# Reading an acidic helix and strand: an antibody Fv on a DUF4878 domain

The target is a DUF4878 domain-containing protein from Flavobacterium. The antibody covers a helix rich in acids (E44, E51, D52, E55, E58) with F47 and S48 among them, and a neighbouring strand, K111 to K115, that carries E113 and runs into a loop at N116 and I117. Further strands supply I132, T134, Q136 and E140 to Q143, with a turn at D138 and T139. The heavy chain sits mostly on the helix and the first strand, the light chain on the other strands.

Nothing here was tested at the bench: structures and effects on binding alike are a model's predictions. Binder residues always carry HC or LC, and residues without a label belong to the target. Numbering is sequential along each chain.

Target: MIKYFTVIVFLFYNCTFAQQANNAAVENSIKANFSVKVLEAYEENSFSKLEDFYELLEMYSAKNTSNTLKKQLKERIDALCKENISVSDFFTSDKISVDRLLEKVASKELKFEVKNIQKVKTFGNYWTASYILTIQRDTETLQKNISQRIYFYPEAKTFGNKKKEVWSLFLGEME

Starting design: VH: EVQLQQSGAELVKPGASVKLSCTASGFTYTSGKVHWVKQRPEQGLEWIGRIRLDTGFTRYDPKFQGKATITADTSSNSAYLQVSSLTSEDTAVYYCAREKNSNGHLDYWGQGTSVTVSS VL: DIQMTQTTSSLSASLGDRVTISCRASQDINKLLNWYQQKPDGTVKLLIYYTSKLQSGVPSRFSGSGSGTDYSLTISNLEQEDVATYFCQQYYKDPDTFGGGTKLEIK

Predicted structure:
């Protein structure tokens, strides 16, 4: 009995330390390369991308949105998001893909509003944003508390004959 | 420092239109919303609507749909409220107010613009 | 629309008093409520957001509480500068709506 408990605690403890140390190293590298003021600007831009997502989702949900416009909206929504993220089904609380969410909101005439958005915690190359989402359909209003990852990572881009590191923001998983 | 400077008082005739301005300093157009709020004499505050400065996305109280038009000009860091077909019911002080990053509250207000509609 | 009711339109109190201003919503607004102060010269400033969060630069003698449909603003240790009209505002559902205001006077 004691041997098994000790082994379980030891393995869990070591796994936690390795993850924590890795995040700290990544976070310290970011802080070494950016001023506090620049990081605050990226934080504000990440909140703007959250607003973009829900504005595009609202347009996608309109009954009079053409198939051509829906395709363009989907491309813009996909461009805001990290690949293969899970999001909430706002009506069942299940975790679903972005594509499945688009199917569920299509032609529902929804209004989305993000409220009380704040950065909660930084983990290496992402931070967690907490916000209240209100969803209006006719006279009904639904409220959800959402915790969502927003990734901040470098991409190499070419400008003329030089490669330059450009840092990009992507919406991540809803937790 | 964030500051919202509103245009001066207006005295206008019924049936005319008026366009009010709200110029911000101390914040960028990429992260902000401007709300417009009406206060008639001896009455409370009425929310007219809001605009997101960087995209132009608007929302209105249905009572002001077609009556009020909110616009923004990112090059001058300004928002505007146009009120059309003026009546005595439109005599009020009009405030602009800022909401930062969809946090849901109006943390800076302009000084207000008095509009008087008189025959 | 959600109606916000401040049943007390005017309130008189003495310096140093503790006063409470009430605000009632016509439906549950799930704490999505702000408090604003309008001075006699028309200047408006945010005091409390999300029911109970104190805005930066606002004295700690201001506090807010409530849930569901019933909310209140409390001013402890009343000062002369607190002469103003106080408005609640819900932001749960568009259109945002304000209470009718409570005018606070010092005796």
């Amino acid at each position: 009995m004691i041997k098994y408990f000790t082994v379980i605690v030891f393995l869990f403890y070591n796994c936690t330390f390795a993850q924590q140390a890795n995040n700290a190293a990544v976070e310290n590298s970011i802080k070494a390369n950016f001023s506090v003021k620049v990081l605050e600007a990226y934080e504000e831009n990440s909140f703007s991308k959250l607003e973009d997502f829900y504005e595009l989702l609202e347009m996608y949900s309109a009954k009079n949105t053409s198939n051509t416009l829906k395709k363009q909206l989907k491309e813009r929504i996909d461009a805001l998001c990290k690949e293969n993220i899970s999001v909430s089904d706002f009506f069942t609380s299940d975790k679903i893909s972005v594509d499945r969410l688009l199917e569920k909101v299509a032609s529902k005439e929804l209004k989305f509003e993000v409220k009380n958005i704040q950065k909660v915690k930084t983990f290496g190359n992402y931070w967690t944003a907490s916000y209240i989402l209100t969803i209006q359909r006719d006279t009904e209003t639904l409220q959800k508390n959402i915790s969502q990852r927003i990734y901040f990572y470098p991409e190499a881009k070419t400008f003329g004959n030089k490669k330059k590191e450009v840092w990009s923001l992507f919406l991540g998983e809803m937790e | 420092e964030v500051q919202l400077q509103q245009s001066g008082a207006e005295l206008v005739k019924p049936g005319a239109s008026v366009k009010l301005s709200c110029t911000a300093s101390g914040f960028t157009y990429t992260s902000g919303k401007v709300h417009w709020v009406k206060q008639r004499p001896e009455q409370g505050l009425e929310w007219i609507g809001r605009i997101r400065l960087d995209t132009g996305f608007t929302r209105y109280d249905p009572k002001f749909q077609g009556k009020a038009t909110i616009t923004a000009d990112t090059s001058s860091n300004s928002a505007y409220l146009q009120v059309s077909s003026l009546t005595s019911e439109d005599t009020a002080v009009y405030y602009c107010a800022r909401e930062k990053n969809s946090n849901g509250h109006l943390d800076y207000w302009g000084q207000g613009t008095s509009v008087t509609v008189s025959s | 629309d959600i109606q916000m009711t401040q049943t007390t339109s005017s309130l008189s109190a003495s310096l140093g008093d503790r006063v409470t201003i009430s605000c009632r919503a016509s439906q549950d607004i799930n704490k999505l409520l702000n408090w604003y102060q309008q001075k006699p010269d028309g200047t408006v400033k945010l005091l409390i957001y999300y029911t109970s969060k104190l805005q930066s630069g606002v004295p700690s003698r201001f506090s807010g509480s409530g849930s569901g449909t019933d909310y209140s603003l409390t001013i402890s240790n009343l000062e002369q500068e607190d002469v103003a009209t106080y408005f609640c505002q819900q932001y749960y559902k568009d259109p945002d709506t304000f209470g009718g205001g409570t005018k606070l006077e010092i005796k």

## Step 1: HC N101Y + HC N103T + LC Y92W

HC N101 packed against F47, and HC N103 made only slight contact with N116 and I117. LC Y92 held K115 through its backbone, reached the backbone of T141 with its side chain, and packed on T141 and Q143.

The triple swap is predicted to be beneficial, and it became the working design. HC Y101 hydrogen-bonded to E44 and packed on E44 and F47, HC T103 paired with N116 backbone to backbone, and LC W92 added T134 to its packing. Larger aromatic side chains probably helped by covering more surface, though the three swaps cannot be separated.

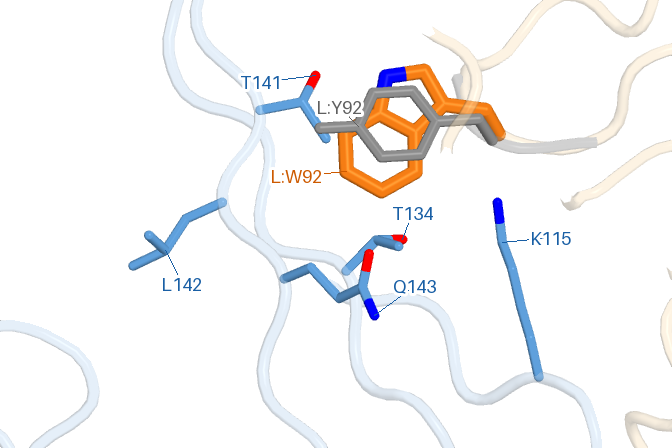
LC Y92W beside K115, T134, T141, L142 and Q143, with the old side chain in gray, the new one in orange and the target's residues in blue. The close-ups each come from a single predicted structure, whose polar contacts are dashed; the text follows the consensus of the predictions, so the two can differ.

## Step 2: HC R59E + HC Y101M + LC Y91T

HC R59 made salt bridges with E58 and E113, packed on K111 and E113, and hydrogen-bonded to the backbone of F112. HC Y101 covered E44 and F47. LC Y91 held K115 through its backbone, packed on K115 and N116, and hydrogen-bonded to N116.

Predicted binding is far weaker, so the working design stood. The model gave no reliable placement for the variant, so its contacts cannot be read. A likely contributor is HC R59E, which sets an acid among acids.

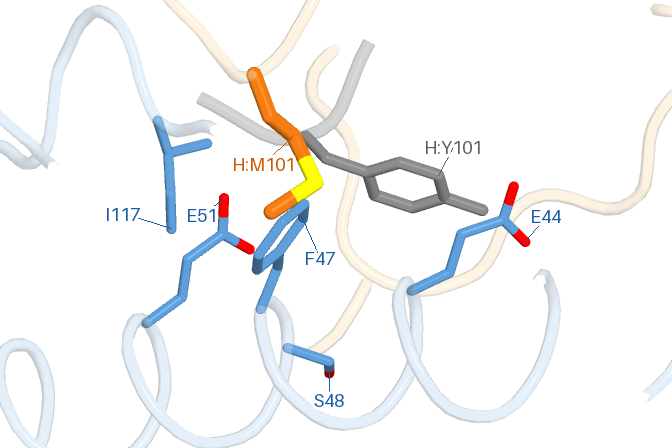
HC Y101M, laid onto the earlier design's pose, near E44, F47, S48, E51 and I117.

## Step 3: HC R52A + HC S102A + LC Y91R

HC R52 bridged E51, D52 and E55 and hydrogen-bonded to S48. HC S102 hydrogen-bonded to E51, packed on V114 and paired through its backbone with N116 and I117. LC Y91 sat on K115 and N116.

This combination is predicted to be severely damaging and was dropped. Again the variant's pose was too uncertain to interpret. Alanine at HC 52 has no charge to offer three acids, which may account for part of the loss.

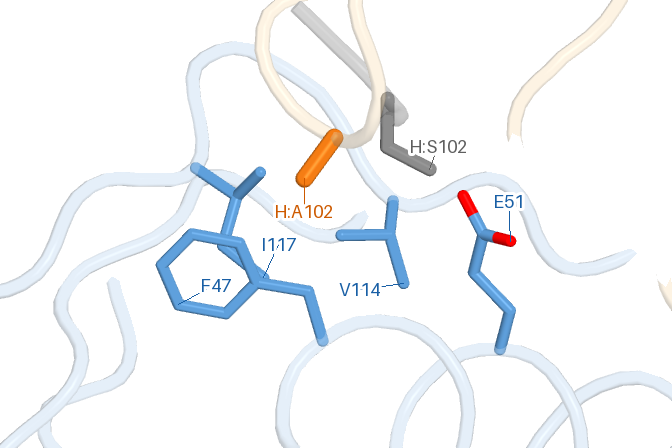
HC S102A, laid onto the earlier design's pose, near F47, E51, V114 and I117.

## Step 4: HC Y29R + HC R52H + HC S102M

HC Y29 had no lasting contact with the target. HC R52 was the residue bridging the helix acids, and HC S102 the small one between helix and strand.

The modelled interface deteriorates badly, and the working design was kept. HC R29 still touched nothing steadily. HC H52 hydrogen-bonded to E51 and E55 but lost S48 and D52. HC M102 packed widely, on F47, L50, E51, V114 and I117, and kept its backbone pairing. More packing thus did not rescue the set; the weaker charge pairing of histidine may be part of the reason.

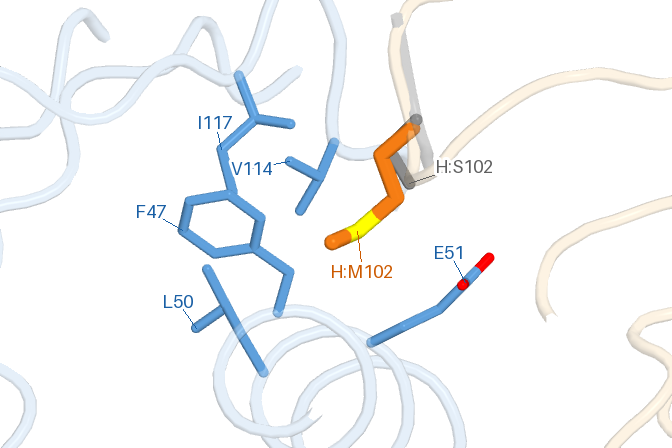
HC S102M among F47, L50, E51, V114 and I117.

## Step 5: HC S102T + LC S52N

HC S102 hydrogen-bonded to E51 through both backbone and side chain, packed on V114, and paired with N116 and I117. LC S52 had no steady contact.

The pair is predicted to be deleterious, though less drastically than the previous set, and was not carried forward. HC T102 kept a hydrogen bond to E51 and packed on E51 and V114, but its backbone pairing with I117 was gone. LC N52 remained without contact, so suspicion falls on threonine's extra bulk, without proof.

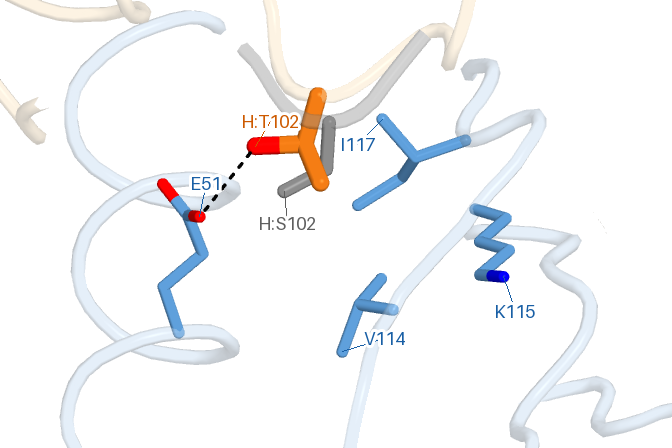
HC S102T near E51, V114, K115 and I117.

## Step 6: HC K33L + HC Y101D

HC K33 formed a salt bridge with E51, while HC Y101 hydrogen-bonded to E44 and packed on E44 and F47.

The double swap is predicted to bind much more weakly, leaving the working design unchanged. No trustworthy pose emerged. Both changes shift charge the wrong way for this helix: one removes a positive charge beside E51, the other puts a negative one near E44. That is the probable cause.

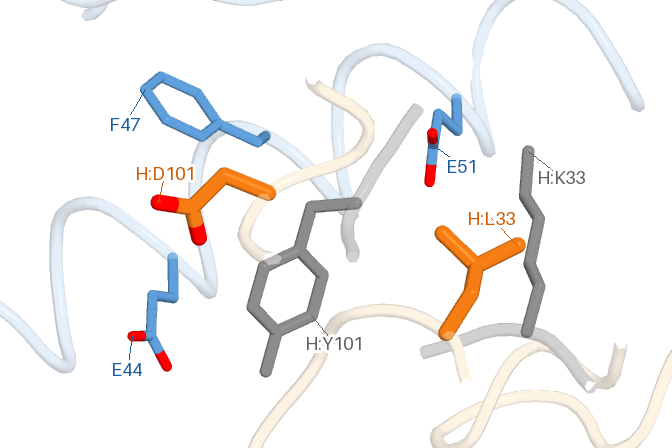
HC Y101D and HC K33L near E44, F47 and E51.

## Step 7: HC R59V + HC S102G + HC T103A

HC R59 bridged E58 and E113, HC S102 linked E51 to the strand, and HC T103 paired with N116 through its backbone.

The outcome is predicted to be strongly deleterious, and the trio was discarded. The model could not settle on a pose. Valine cannot replace arginine's charge near E58 and E113, a plausible factor, but the shares of the three swaps are unknown.

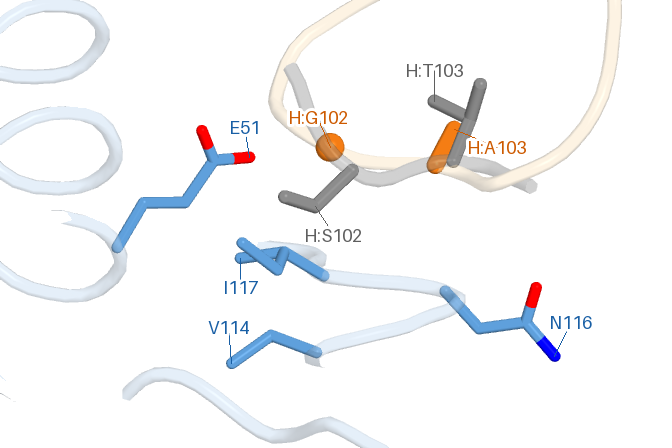
HC S102G and HC T103A near E51, V114, N116 and I117.

## Step 8: HC R52S + LC L32R

HC R52 held S48, E51, D52 and E55. LC L32 only grazed K115, I132 and T134.

Predicted binding is weaker, and the working design remained. The whole pose moved. HC S52 was left with a faint contact to E113, and LC R32 with faint ones to N116 and S130. HC K33 gave up its salt bridge with E51, HC D54 its hydrogen bond to S48, and HC F57 its packing on E55. Losing arginine's charge probably loosened the grip on the helix.

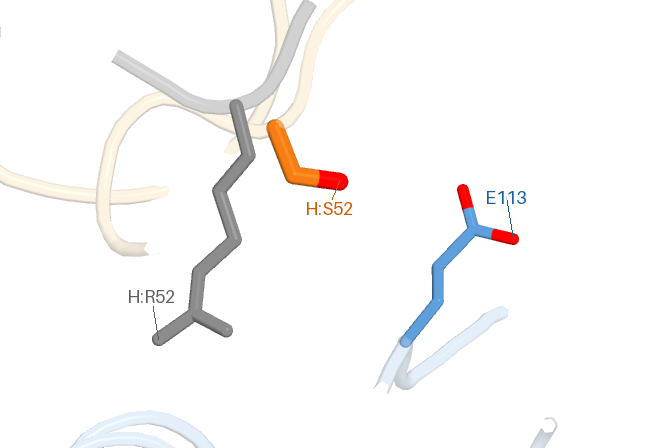
HC R52S near E113, with the old binder laid onto the new pose.

## Step 9: HC R50P + LC Y50F

HC R50 made a salt bridge with E113, and LC Y50 packed on I132.

The two swaps are predicted to be highly damaging together and were rejected. HC P50 made no steady contact. LC F50 kept I132 and added N116, so the light-chain contacts do not point to a loss there. The missing positive charge opposite E113 is the likelier reason.

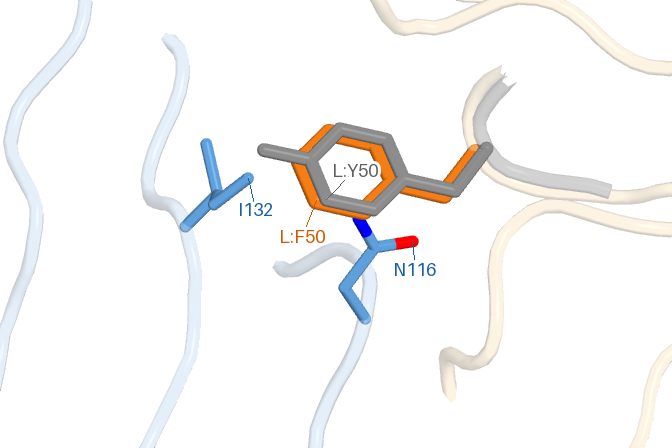
LC Y50F near N116 and I132.

## Step 10: HC S102D + LC Y91Q

HC S102 hydrogen-bonded to E51 and paired with the N116–I117 loop. LC Y91 packed on K115 and N116.

The modelled interface is much worse, and the working design was retained. No dependable pose was available. An aspartate at HC 102 would bring a negative charge close to E51, which may well have been costly; the glutamine's share is unresolved.

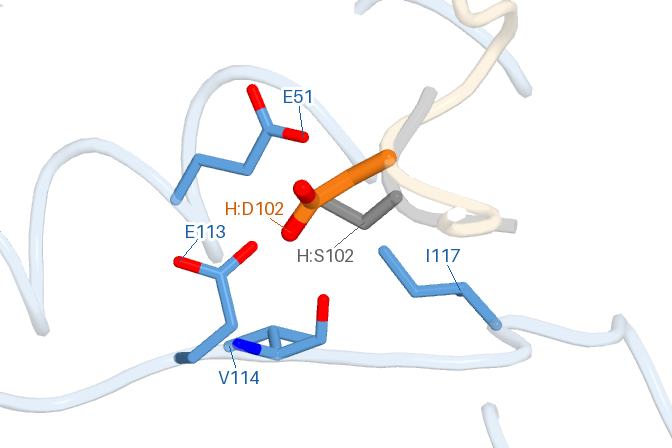
HC S102D near E51, E113, V114 and I117.

## Step 11: HC Y101F + LC L32Y + LC Y91F

HC Y101 hydrogen-bonded to E44 and packed on E44 and F47, LC L32 made only passing contact, and LC Y91 hydrogen-bonded to N116 as well as covering K115.

Binding is predicted to be far weaker, so these swaps went no further. HC F101 kept its packing but lost the hydrogen bond. LC Y32 gained packing on I132 and Q143 and a hydrogen bond to Q143. LC F91 kept K115 but lost N116. Two lost hydroxyl groups may have contributed, yet the contacts do not fully explain so large a drop.

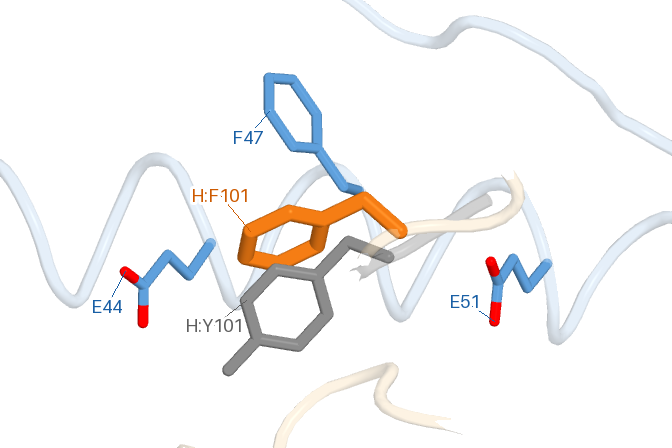
HC Y101F near E44, F47 and E51.

## Step 12: HC R50K + HC R59Y + LC Y91L

HC R50 bridged E113, HC R59 bridged E58 and E113, and LC Y91 covered K115 and N116.

The set is predicted to be severely deleterious and was left out. Its pose could not be modelled reliably. HC K50 keeps a positive charge, whereas HC Y59 does not, so the change at 59 is one reasonable suspect among three.

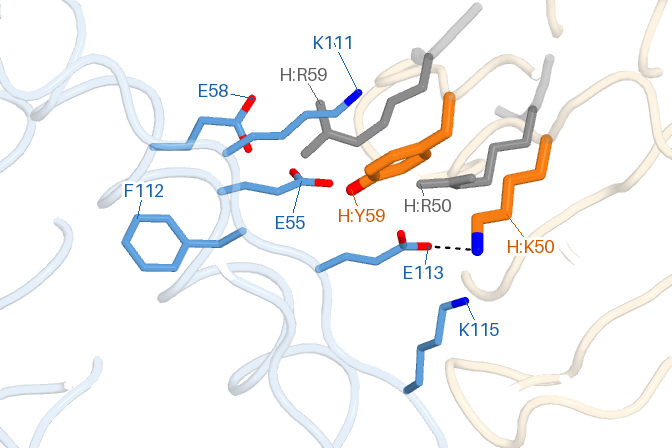
HC R59Y and HC R50K near E55, E58, K111, F112, E113 and K115.

## Step 13: HC F57Y + HC R59L

HC F57 packed on E55, and HC R59 joined E58, K111, F112 and E113.

Together they are predicted to be very damaging, and the working design held. HC Y57 kept only a marginal touch on E55, and HC L59 had no steady contact at all. Leucine's lack of charge near E58 and E113 is the probable main loss.

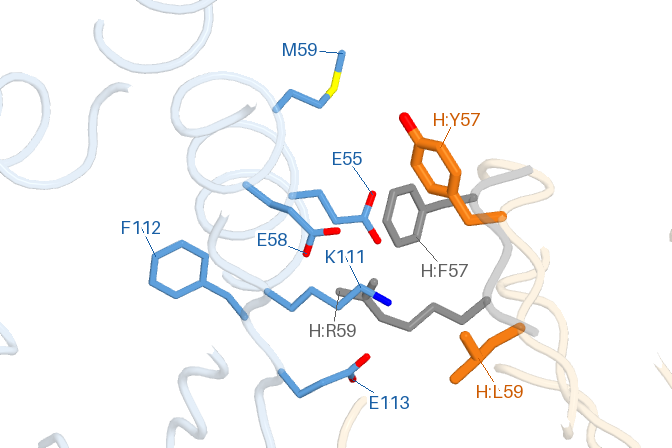
HC R59L and HC F57Y near E55, E58, M59, K111, F112 and E113.

## Step 14: LC K93R + LC D96Y

LC K93 hydrogen-bonded to the backbone of T139. LC D96 had no steady contact.

The pair is predicted to be advantageous, and it became the new working design. LC R93 packed on Q136 and T139 and hydrogen-bonded to T141 and to the backbone of D138 and T139. LC Y96 hydrogen-bonded to E113 and packed on it, while HC R59 gave up its contacts with E113. Replacing an acid with a neutral aromatic near E113 probably helped, alongside the wider reach of arginine.

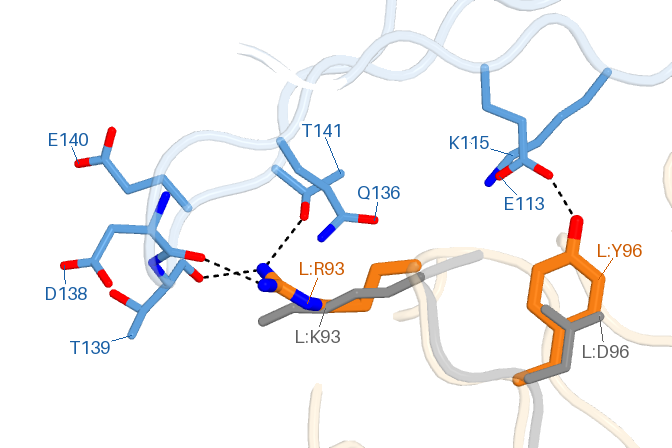
LC K93R and LC D96Y near E113, K115, Q136, D138, T139, E140 and T141.

## Step 15: HC R50S + HC R59D + HC S102P

HC R50 bridged E113. HC R59 now bridged E58 alone, still reaching K111 and F112. HC S102 hydrogen-bonded to E51, packed on E51, V114 and I117, and paired with N116 and I117.

Predicted binding is far weaker, and the swaps were abandoned. The variant had no reliable pose. Two positive charges vanished and a negative one appeared opposite acids, a likely cause.

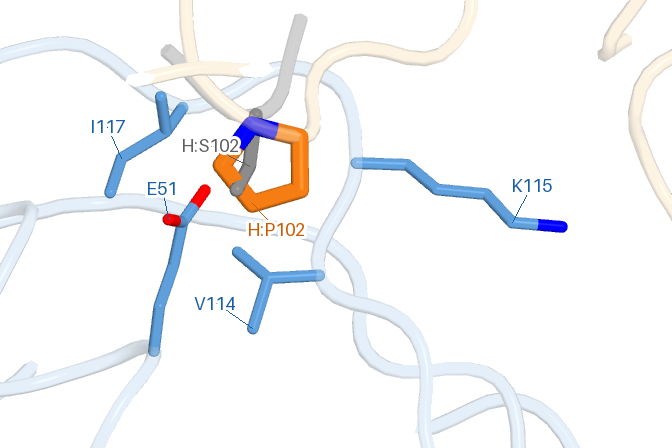
HC S102P, laid onto the earlier design's pose, near E51, V114, K115 and I117.

## Step 16: HC Y29F + HC F57K + HC S102T

HC Y29 brushed E44, HC F57 packed on E55, and HC S102 joined E51, V114, N116 and I117.

The combination is predicted to be deleterious, and the working design was unchanged. HC F29 lost its slight contact, and HC K57 still packed on E55 without a salt bridge. HC T102 kept E51, V114 and N116 but lost I117. HC R59 regained E113, while LC D94 lost its backbone hydrogen bond to Q136. The lost contact with I117 may matter, but no swap can be singled out.

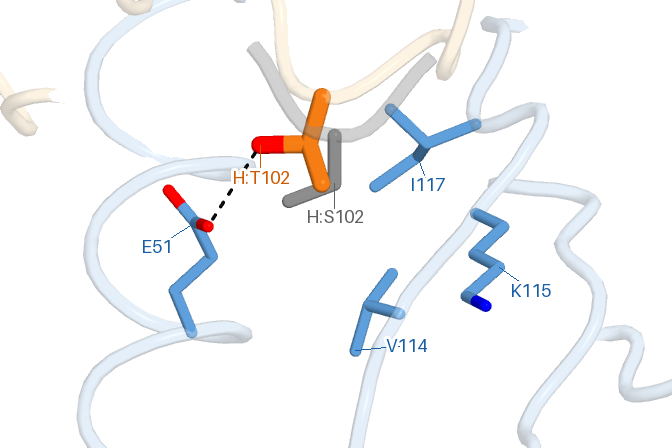
HC S102T near E51, V114, K115 and I117.

## The final design

The working design from step 14 finished as the best, predicted to bind far more strongly than the starting one.

Final design: VH: EVQLQQSGAELVKPGASVKLSCTASGFTYTSGKVHWVKQRPEQGLEWIGRIRLDTGFTRYDPKFQGKATITADTSSNSAYLQVSSLTSEDTAVYYCAREKYSTGHLDYWGQGTSVTVSS VL: DIQMTQTTSSLSASLGDRVTISCRASQDINKLLNWYQQKPDGTVKLLIYYTSKLQSGVPSRFSGSGSGTDYSLTISNLEQEDVATYFCQQYWRDPYTFGGGTKLEIK

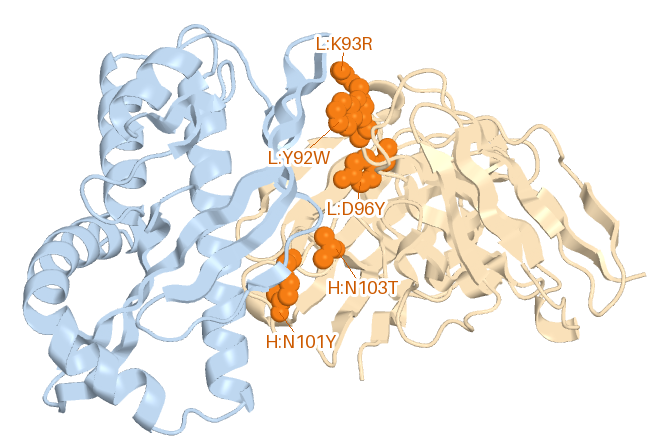
The whole final complex, with the target in pale blue, the binder in pale orange and the side chains that differ from the start as orange spheres.

## What this target wants from a binder

The predictions favor a positively charged heavy chain over the acidic helix and strand. HC K33 faces E51, HC R50 faces E113, HC R52 spans E51, D52 and E55, and HC R59 reaches E58. Every set that altered one of these was predicted to be worse, usually by a wide margin, though always with other swaps present. Neutral or acidic replacements there are best avoided.

HC 102 favors a small serine between E51 and the N116–I117 loop. Six replacements all came in losing sets, with threonine in the two milder ones. HC 101 favors an aromatic that packs on F47. Its hydrogen bond to E44 is absent from the final model, so the value of the hydroxyl is uncertain.

On the light chain, the predictions favor tyrosine at 91, beside K115 and N116; all five alternatives appeared in losing sets. Tryptophan at 92 covers T134, T141 and Q143, arginine at 93 grips the D138–T139 turn, and tyrosine at 96 meets E113. These arrived in winning sets, so their individual worth is unproven. The general caution is to avoid adding acids that face this acidic surface, and not to expect extra packing alone to make up for lost charge pairing.